# Nanobody design against a Clostridia thioredoxin

The site on this thioredoxin from Clostridia posed a problem of mixed chemistry. Hydrophobic side chains and exposed loop backbone lay beside flexible, positively charged lysine and arginine residues. A binder had to cover the nonpolar surface while finding partners for the polar groups it shielded from water.

All structures and binding changes described here were computed, and none was measured in the laboratory.

Target sequence: MSKVVELTKENFEAEVLKAEGLVMVDFWSQKCEPCKALMPSVHELVEKNEGKAKFCSLDTTNNKRLAINQKVLGLPTIAFYKNGEKIAELVKDFAIEDVQAKLNELA

Starting nanobody (VHH) sequence: QVQLVESGGGLVQSGDSLRLSCTASGRDVPYLDGGWYRQAPGKRRELVADIDEDGDIDYADSVKGRFTISRDNTKDTVYLQMNSLKPEDTAVYYCNAEHERDFWFYWGKGTQVTVSS

In silico complex, binder last:
Amino acid sequence: MSKVVELTKENFEAEVLKAEGLVMVDFWSQKCEPCKALMPSVHELVEKNEGKAKFCSLDTTNNKRLAINQKVLGLPTIAFYKNGEKIAELVKDFAIEDVQAKLNELA
Amino acid sequence: QVQLVESGGGLVQSGDSLRLSCTASGRDVPYLDGGWYRQAPGKRRELVADIDEDGDIDYADSVKGRFTISRDNTKDTVYLQMNSLKPEDTAVYYCNAEHERDFWFYWGKGTQVTVSS
Repeated sequence: MSKVVELTKENFEAEVLKAEGLVMVDFWSQKCEPCKALMPSVHELVEKNEGKAKFCSLDTTNNKRLAINQKVLGLPTIAFYKNGEKIAELVKDFAIEDVQAKLNELA
Repeated sequence: QVQLVESGGGLVQSGDSLRLSCTASGRDVPYLDGGWYRQAPGKRRELVADIDEDGDIDYADSVKGRFTISRDNTKDTVYLQMNSLKPEDTAVYYCNAEHERDFWFYWGKGTQVTVSS
């Protein structure tokens, strides 16, 4: 069973910014239909890539502040962090294959 | 195309009040599920206050009890009432909104607030 860490304003720093190694964060919201359409594929990707990164999810519906502080431009966004820095991101018009390719590049 | 326009900034003295306004205009005016951010010279942009579509409000700790965010959907306007201003409140204040149809985060050009001691 793969694990995706649910991010909040209370744990974002510890789980993402202070984590060692590669972290992948899925930024989405309850009203974002393209985000929700992508979710099953993201869950499958997480299961198939266990150990390659720490996988996190941020529901921005009531946490938009966190997304804006991370310079997220819009939704959906998949962002990659290493050593407390956002080192890559995919914004809006991407497919799950793009996520897999980026993960392979950075892992 | 959406435009956010801030107004109400200026130079005031410590202890004074100001009211900022952010008005959305354009063809598909966004739902004003957004808020106010500020950036002082040499510092990162930080949250001041944010109001979501359900009316739930979040304030930065540094402004709680002094600032009040509110929204008038009949005017597509979000307000920030700033009371008991301090020199550390000096910054450019930006409003932000998320467009419900395209999910981009939109920003205004900013309005300067300067609080002298």

Residues were numbered sequentially along each chain, without an antibody numbering scheme. Each variant was built from and compared with the template, meaning the best design up to that point.

In the starting model, the binder's CDR3 loop lay along the target's Leu73–Leu75 loop, with binder Phe103 and Phe105 making backbone hydrogen bonds to it. Binder framework residues covered target Ile68 and Arg65, and CDR2 formed salt bridges with target Lys31 and Arg65.

## 1. D52T and D56S

Predicted affinity after these CDR2 replacements stood above that of the starting design. Binder Asp52 had only grazed target Asn62, and Asp56 had no consistent partner. Neither Thr52 nor Ser56 made a lasting contact in this model, and binder Glu53 stopped resting against target Lys31. The contacts did not explain the gain, although shedding unpaired charges near the interface may have helped. The variant became the template.

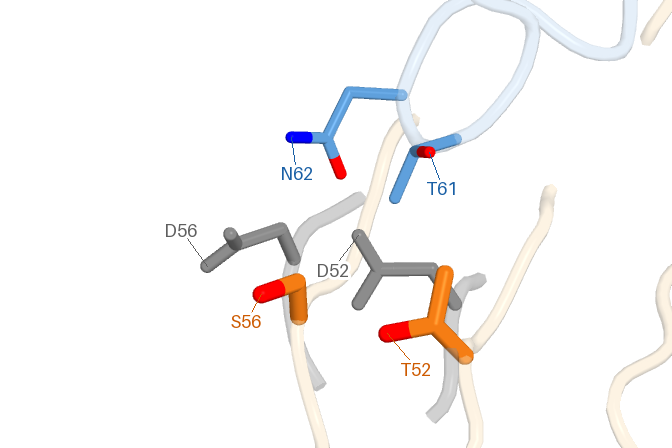
D52T and D56S near target Thr61 and Asn62, with old side chains in gray, new ones in orange and target residues in blue. Here and below, any dashes link polar atoms that lie close in one sampled model; the text follows the consensus of the predictions, so the two can differ.

## 2. F103Y and F105M

Between the template and this CDR3 variant, the better predicted binder was the template, by a wide margin. Binder Phe103 had covered target Lys31, Cys32, Pro34 and Leu75, while Phe105 had nestled among target Lys64, Ile68 and Val72 through Leu75. With a hydroxyl added to one ring and the other exchanged for a flexible chain, the complex could not be modelled reliably. The two effects were inseparable, and the template was kept.

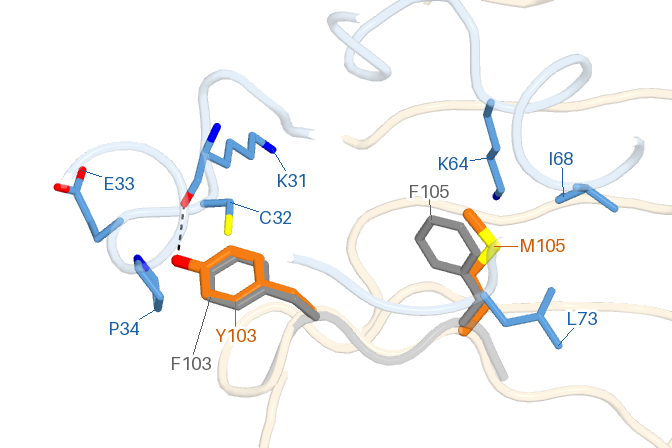
F103Y and F105M with target Lys31, Cys32, Pro34, Lys64, Ile68 and Leu73.

## 3. F105L

In the prediction, F105L seemed to hurt binding badly. No dependable binding arrangement emerged, and the replacement was dropped. Leucine preserved the hydrophobic character of binder Phe105 but lacked its broad, flat ring. Hydrophobicity alone was therefore probably insufficient for the hollow between target Ile68 and Leu73.

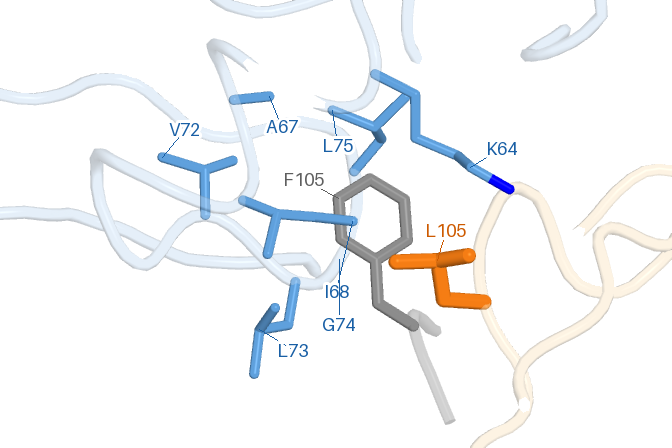
F105L with target Lys64, Ile68, Val72, Leu73 and Leu75.

## 4. F105G

For modelled binding to the target, F105G was very harmful. Glycine removed the entire side chain that had lain against target Lys64, Ile68 and Leu73, and the binder's placement became uncertain. An empty hollow and a looser CDR3 backbone were both plausible causes. The template stayed unchanged.

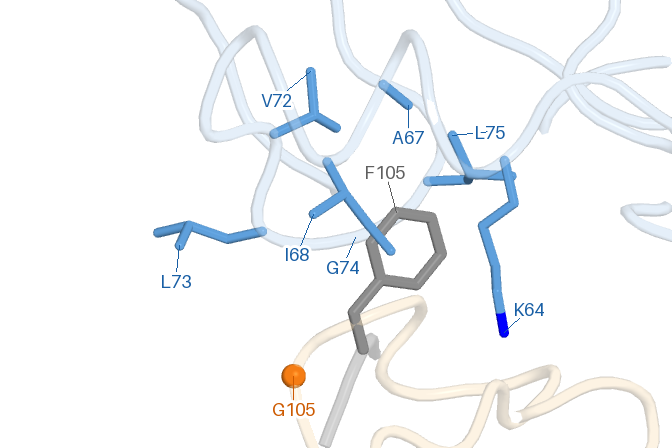
F105G laid onto the template's pose, with target Lys64, Ile68, Leu73 and Gly74.

## 5. F103L and F105Y

Set against the template, this variant was expected to bind more weakly. It gave up the binder ring beside target Cys32 and added a hydroxyl to the ring beside target Val72 and Leu73. That hydroxyl may have been hard to accommodate, but no trustworthy structure was available to show it, and F103L could also have contributed. Neither replacement was kept.

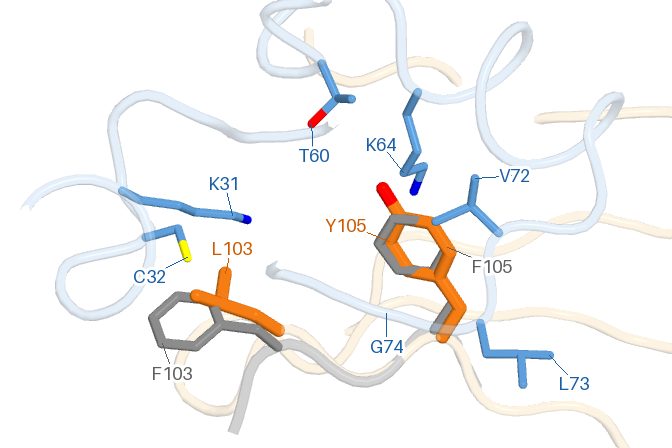
F103L and F105Y with target Lys31, Cys32, Lys64, Val72 and Leu73.

## 6. D50Q, Y59D, D102Y and F105H

The computed verdict on this set was strongly detrimental. Binder Asp50 and Tyr59 had no regular partners in the template, whereas Asp102 took part in a backbone hydrogen bond with target Lys92. Histidine put a smaller, more polar ring in place of binder Phe105, probably a poor match for target Ile68 and Leu73. The variant could not be placed with confidence, no single replacement could be blamed, and the set was discarded.

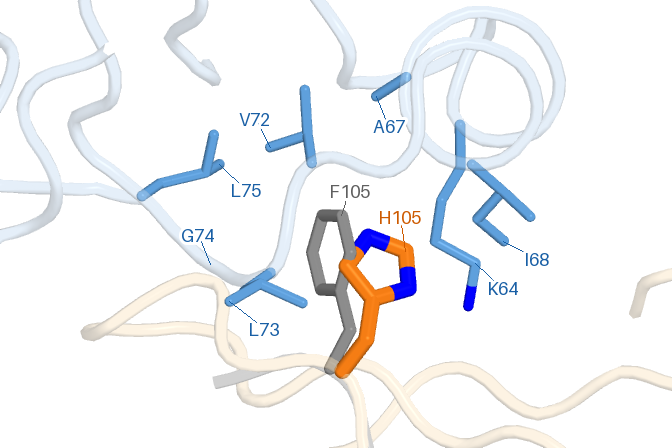
F105H laid onto the template's pose, with target Lys64, Ile68, Val72 and Leu73.

## 7. D33Y, D58E, A97L and F105L

Predicted affinity after these replacements fell far below that of the template, which was retained. Binder Asp33 had made a backbone hydrogen bond with target Lys64, Ala97 had brushed the same lysine, and Asp58 had paired with target Arg65. The variant yielded no credible complex. F105L had already caused a large loss by itself, so the result showed only that the other replacements did not rescue it.

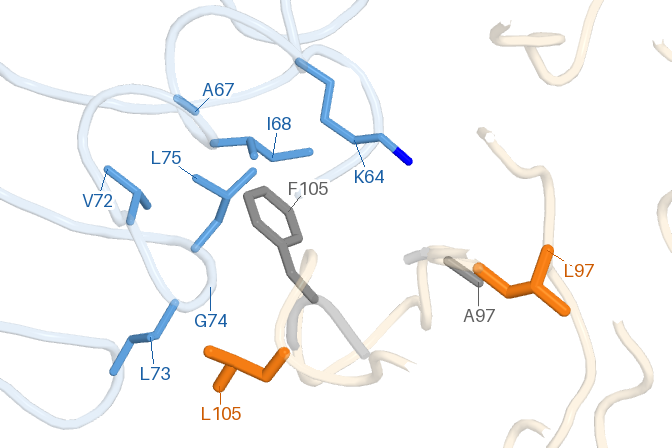
A97L and F105L laid onto the template's pose, with target Lys64, Ala67, Ile68 and Leu73.

## 8. F103L and F105G

Of the two designs, the template was predicted to bind better. The variant adopted a shifted pose in which binder Gly105 had no stable contact. Binder Leu103 moved into roughly the former place of Phe105, against target Thr60, Lys64, Ile68, Leu73 and Leu75, and took over the backbone hydrogen bond with Leu73. Binder Arg101 in turn inherited the bond with target Leu75.

The slip brought binder Trp104 from target Val91 to Ile68, and cost the contacts of binder Tyr37 with target Ile68 and binder Asp102 with target Lys92. Refilling the hollow may explain why the loss was milder than with F105G alone. The variant was not adopted.

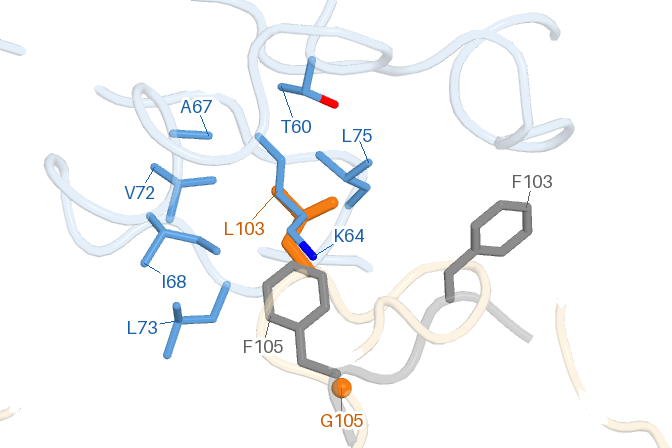
F103L and F105G, with the old binder laid onto the new pose beside target Thr60, Lys64, Ile68, Leu73 and Leu75.

## 9. D33P, G34A, E100L and F103M

Taken together, these replacements appeared to help predicted binding. In CDR1, Pro33 lost the backbone hydrogen bond that Asp33 had made with target Lys64, while Ala34, like the glycine before it, only skimmed that residue. In CDR3, Leu100 lightly met target Lys31, where Glu100 had lacked a partner. Binder Met103 gave up target Lys31 and Pro34 but kept Cys32, Leu75 and the backbone bond with Leu75.

The contacts offered no clear reason for the gain. A stiffer CDR1 or the removal of acidic side chains might have contributed, but no replacement was isolated. All four entered the template.

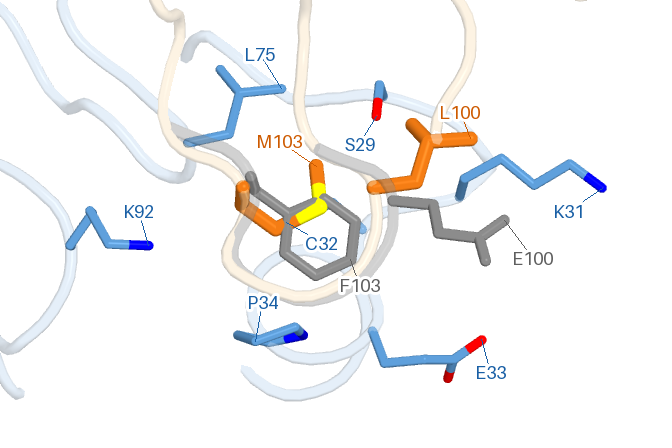
E100L and F103M with target Lys31, Cys32, Pro34 and Leu75.

## 10. E53D and M103E

This pair was highly damaging to computed binding and left the binder without a well-defined position. Binder Glu53, only marginally in contact with target Lys31 in this template, was shortened. Binder Met103 was exchanged for a carboxylate where it had lain against target Cys32 and Leu75. Burying charge there was probably costly, though E53D may have shared the responsibility. The template was kept.

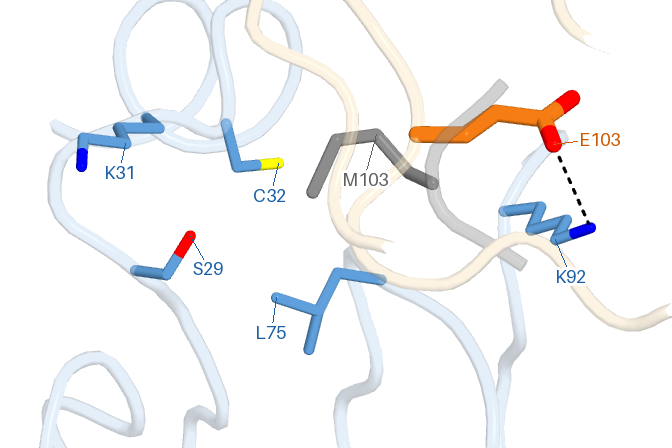
M103E with target Lys31, Cys32 and Leu75.

## 11. E98L

Compared with the template, the E98L variant was predicted to bind much more tightly. Binder Glu98 had sat at the fringe of target Ser29, Lys64 and Leu75 without forming a salt bridge. Leu98 also touched Lys64 and Leu75 only lightly, and the larger changes occurred nearby. Binder Tyr37 closed against target Lys64 and Arg65, and binder Asp50 against Lys64, while binder Phe105 lost contact with target Leu75.

Removing a poorly compensated charge probably spared the cost of stripping away its water and let the surfaces settle together. The variant became the template.

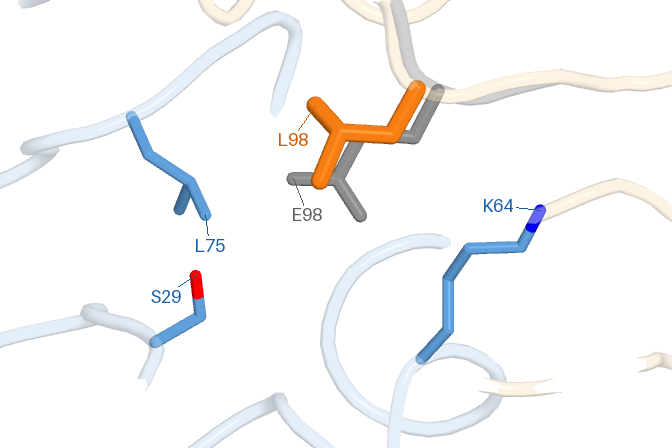
E98L with target Ser29, Lys64 and Leu75.

## 12. E53D

On its own, E53D was judged strongly detrimental to predicted binding. In the updated template, binder Glu53 hydrogen-bonded with target Ser29 and the backbone of Lys31, and rested against Lys31 and Thr61. Asp53 retained only the Thr61 packing and backbone bond. Binder Tyr37 and Asp50 also lost their recently gained packing, although binder Pro33 picked up a backbone hydrogen bond with target Lys64. With charge unchanged, the shorter reach was the likely cause. Glu53 stayed.

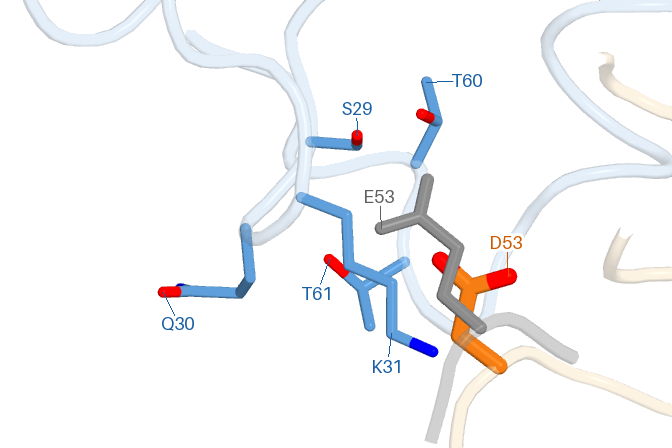
E53D with target Ser29, Lys31 and Thr61.

## 13. P33Q, S56L, Y59N and F105V

Modelled affinity with these replacements lay far below the template's, and no convincing complex was obtained. Binder Pro33 had been at the edge of target Lys64. By this stage binder Ser56 hydrogen-bonded with target Asn62, and Tyr59 made a backbone hydrogen bond with target Arg65. Leucine lacked the serine's hydroxyl, and valine was probably too small to stand in for Phe105, but the individual costs were unknown. None was carried forward.

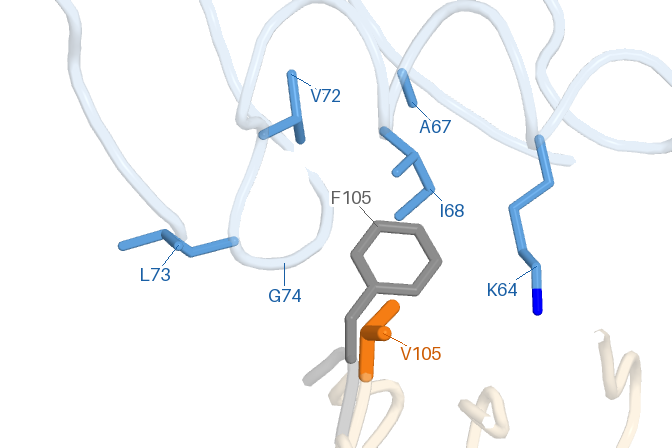
F105V laid onto the template's pose, with target Lys64, Ile68, Val72 and Leu73.

## 14. D50E

The template was the stronger predicted binder when compared with D50E. Binder Glu50 preserved both the salt bridge and the packing that Asp50 had with target Lys64, and binder Pro33 gained contact with that lysine. However, binder Tyr37 drew away from target Lys64 and Arg65, and binder Tyr59 lost its bond with Arg65. The extra methylene may have crowded a closely fitted region, so Asp50 remained.

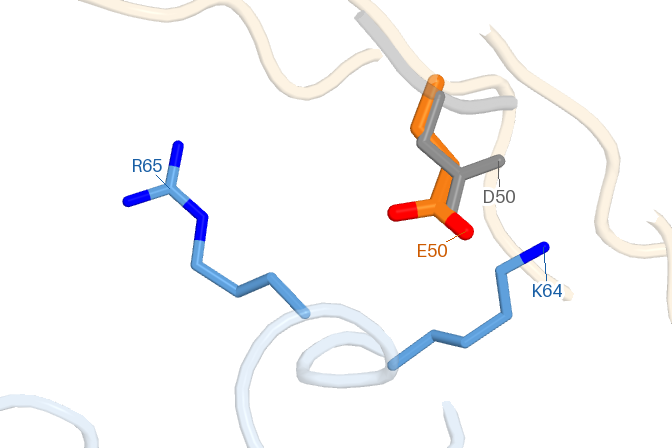
D50E with target Lys64 and Arg65.

## 15. M103Y and F105I

This pair appeared to impair modelled binding. Binder Tyr103 kept the contacts of Met103 and added target Pro34. Binder Ile105 held on to target Ile68 and Leu73, including the backbone bond, but no longer reached Lys64, Val72 or Gly74. Target Lys64 also lost packing with binder Tyr37 and Asp50 and a backbone hydrogen bond with binder Asn96. Incomplete filling of the hollow was a plausible cause, although F105I was not tested alone. The template was unchanged.

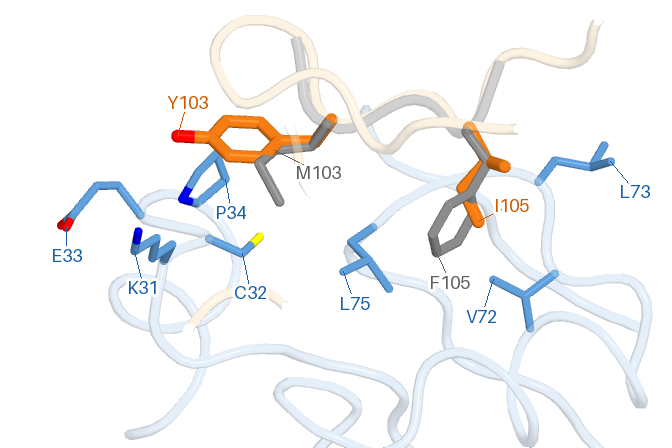
M103Y and F105I with target Cys32, Pro34, Val72, Leu73 and Leu75.

## 16. A97M and F105K

For predicted binding, these replacements were severely harmful, and the docking geometry was left unresolved. Methionine added bulk where binder Ala97 had just reached target Lys64. Lysine put a positive charge into the largely nonpolar site of binder Phe105, next to that same target lysine. Either could have been disruptive, and both were dropped.

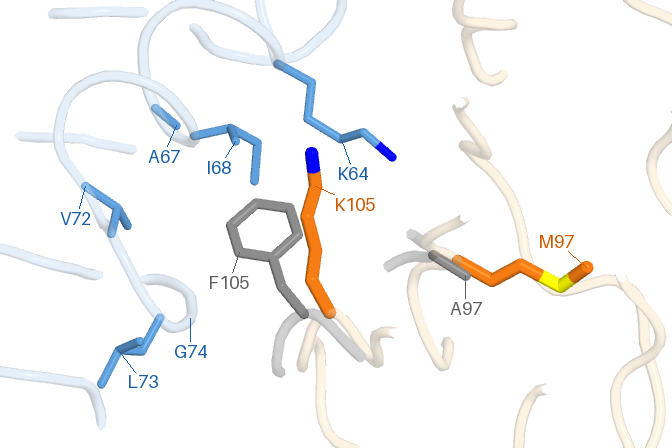
A97M and F105K laid onto the template's pose, with target Lys64, Ile68 and Leu73.

## Final design

The best design overall was variant 11, carrying D33P, G34A, D52T, D56S, E98L, E100L and F103M. It had a confidently modelled interface and was predicted to bind much better than the starting nanobody.

Final sequence: QVQLVESGGGLVQSGDSLRLSCTASGRDVPYLPAGWYRQAPGKRRELVADITEDGSIDYADSVKGRFTISRDNTKDTVYLQMNSLKPEDTAVYYCNALHLRDMWFYWGKGTQVTVSS

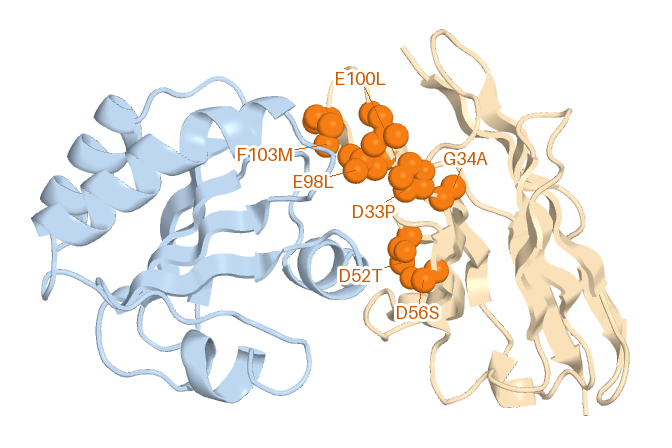
The final complex, with the target in pale blue, the binder in pale orange and side chains that differ from the start as orange spheres.

## What the predictions favored

The predictions favored a hydrophobic CDR3 whose backbone paired with target Leu73 and Leu75. Binder position 105 called for phenylalanine, as every variant that replaced it fared worse. Position 103 accepted phenylalanine or methionine against target Cys32 and Leu75. Binder Trp104 covered target Leu73, Val91 and Lys92, while Tyr37 and Trp107 covered target Ile68; these aromatics were never varied.

Around that core, acidic side chains were favored where they had a partner and the length to fit: binder Asp50 for target Lys64, and binder Glu53 for target Ser29 and Lys31. Binder Asp58 paired with target Arg65, and the small polar Thr52, Asp54 and Ser56 of the binder bonded with target Asn62, though none was tested singly.

The models argued against changing the length of the acids at binder positions 50 and 53, and probably against charge at 103 or 105. They also disfavored unpaired carboxylates at the interface, despite the target's nearby lysines. Every improvement removed at least one acidic residue, and the clearest case was leucine in place of binder Glu98.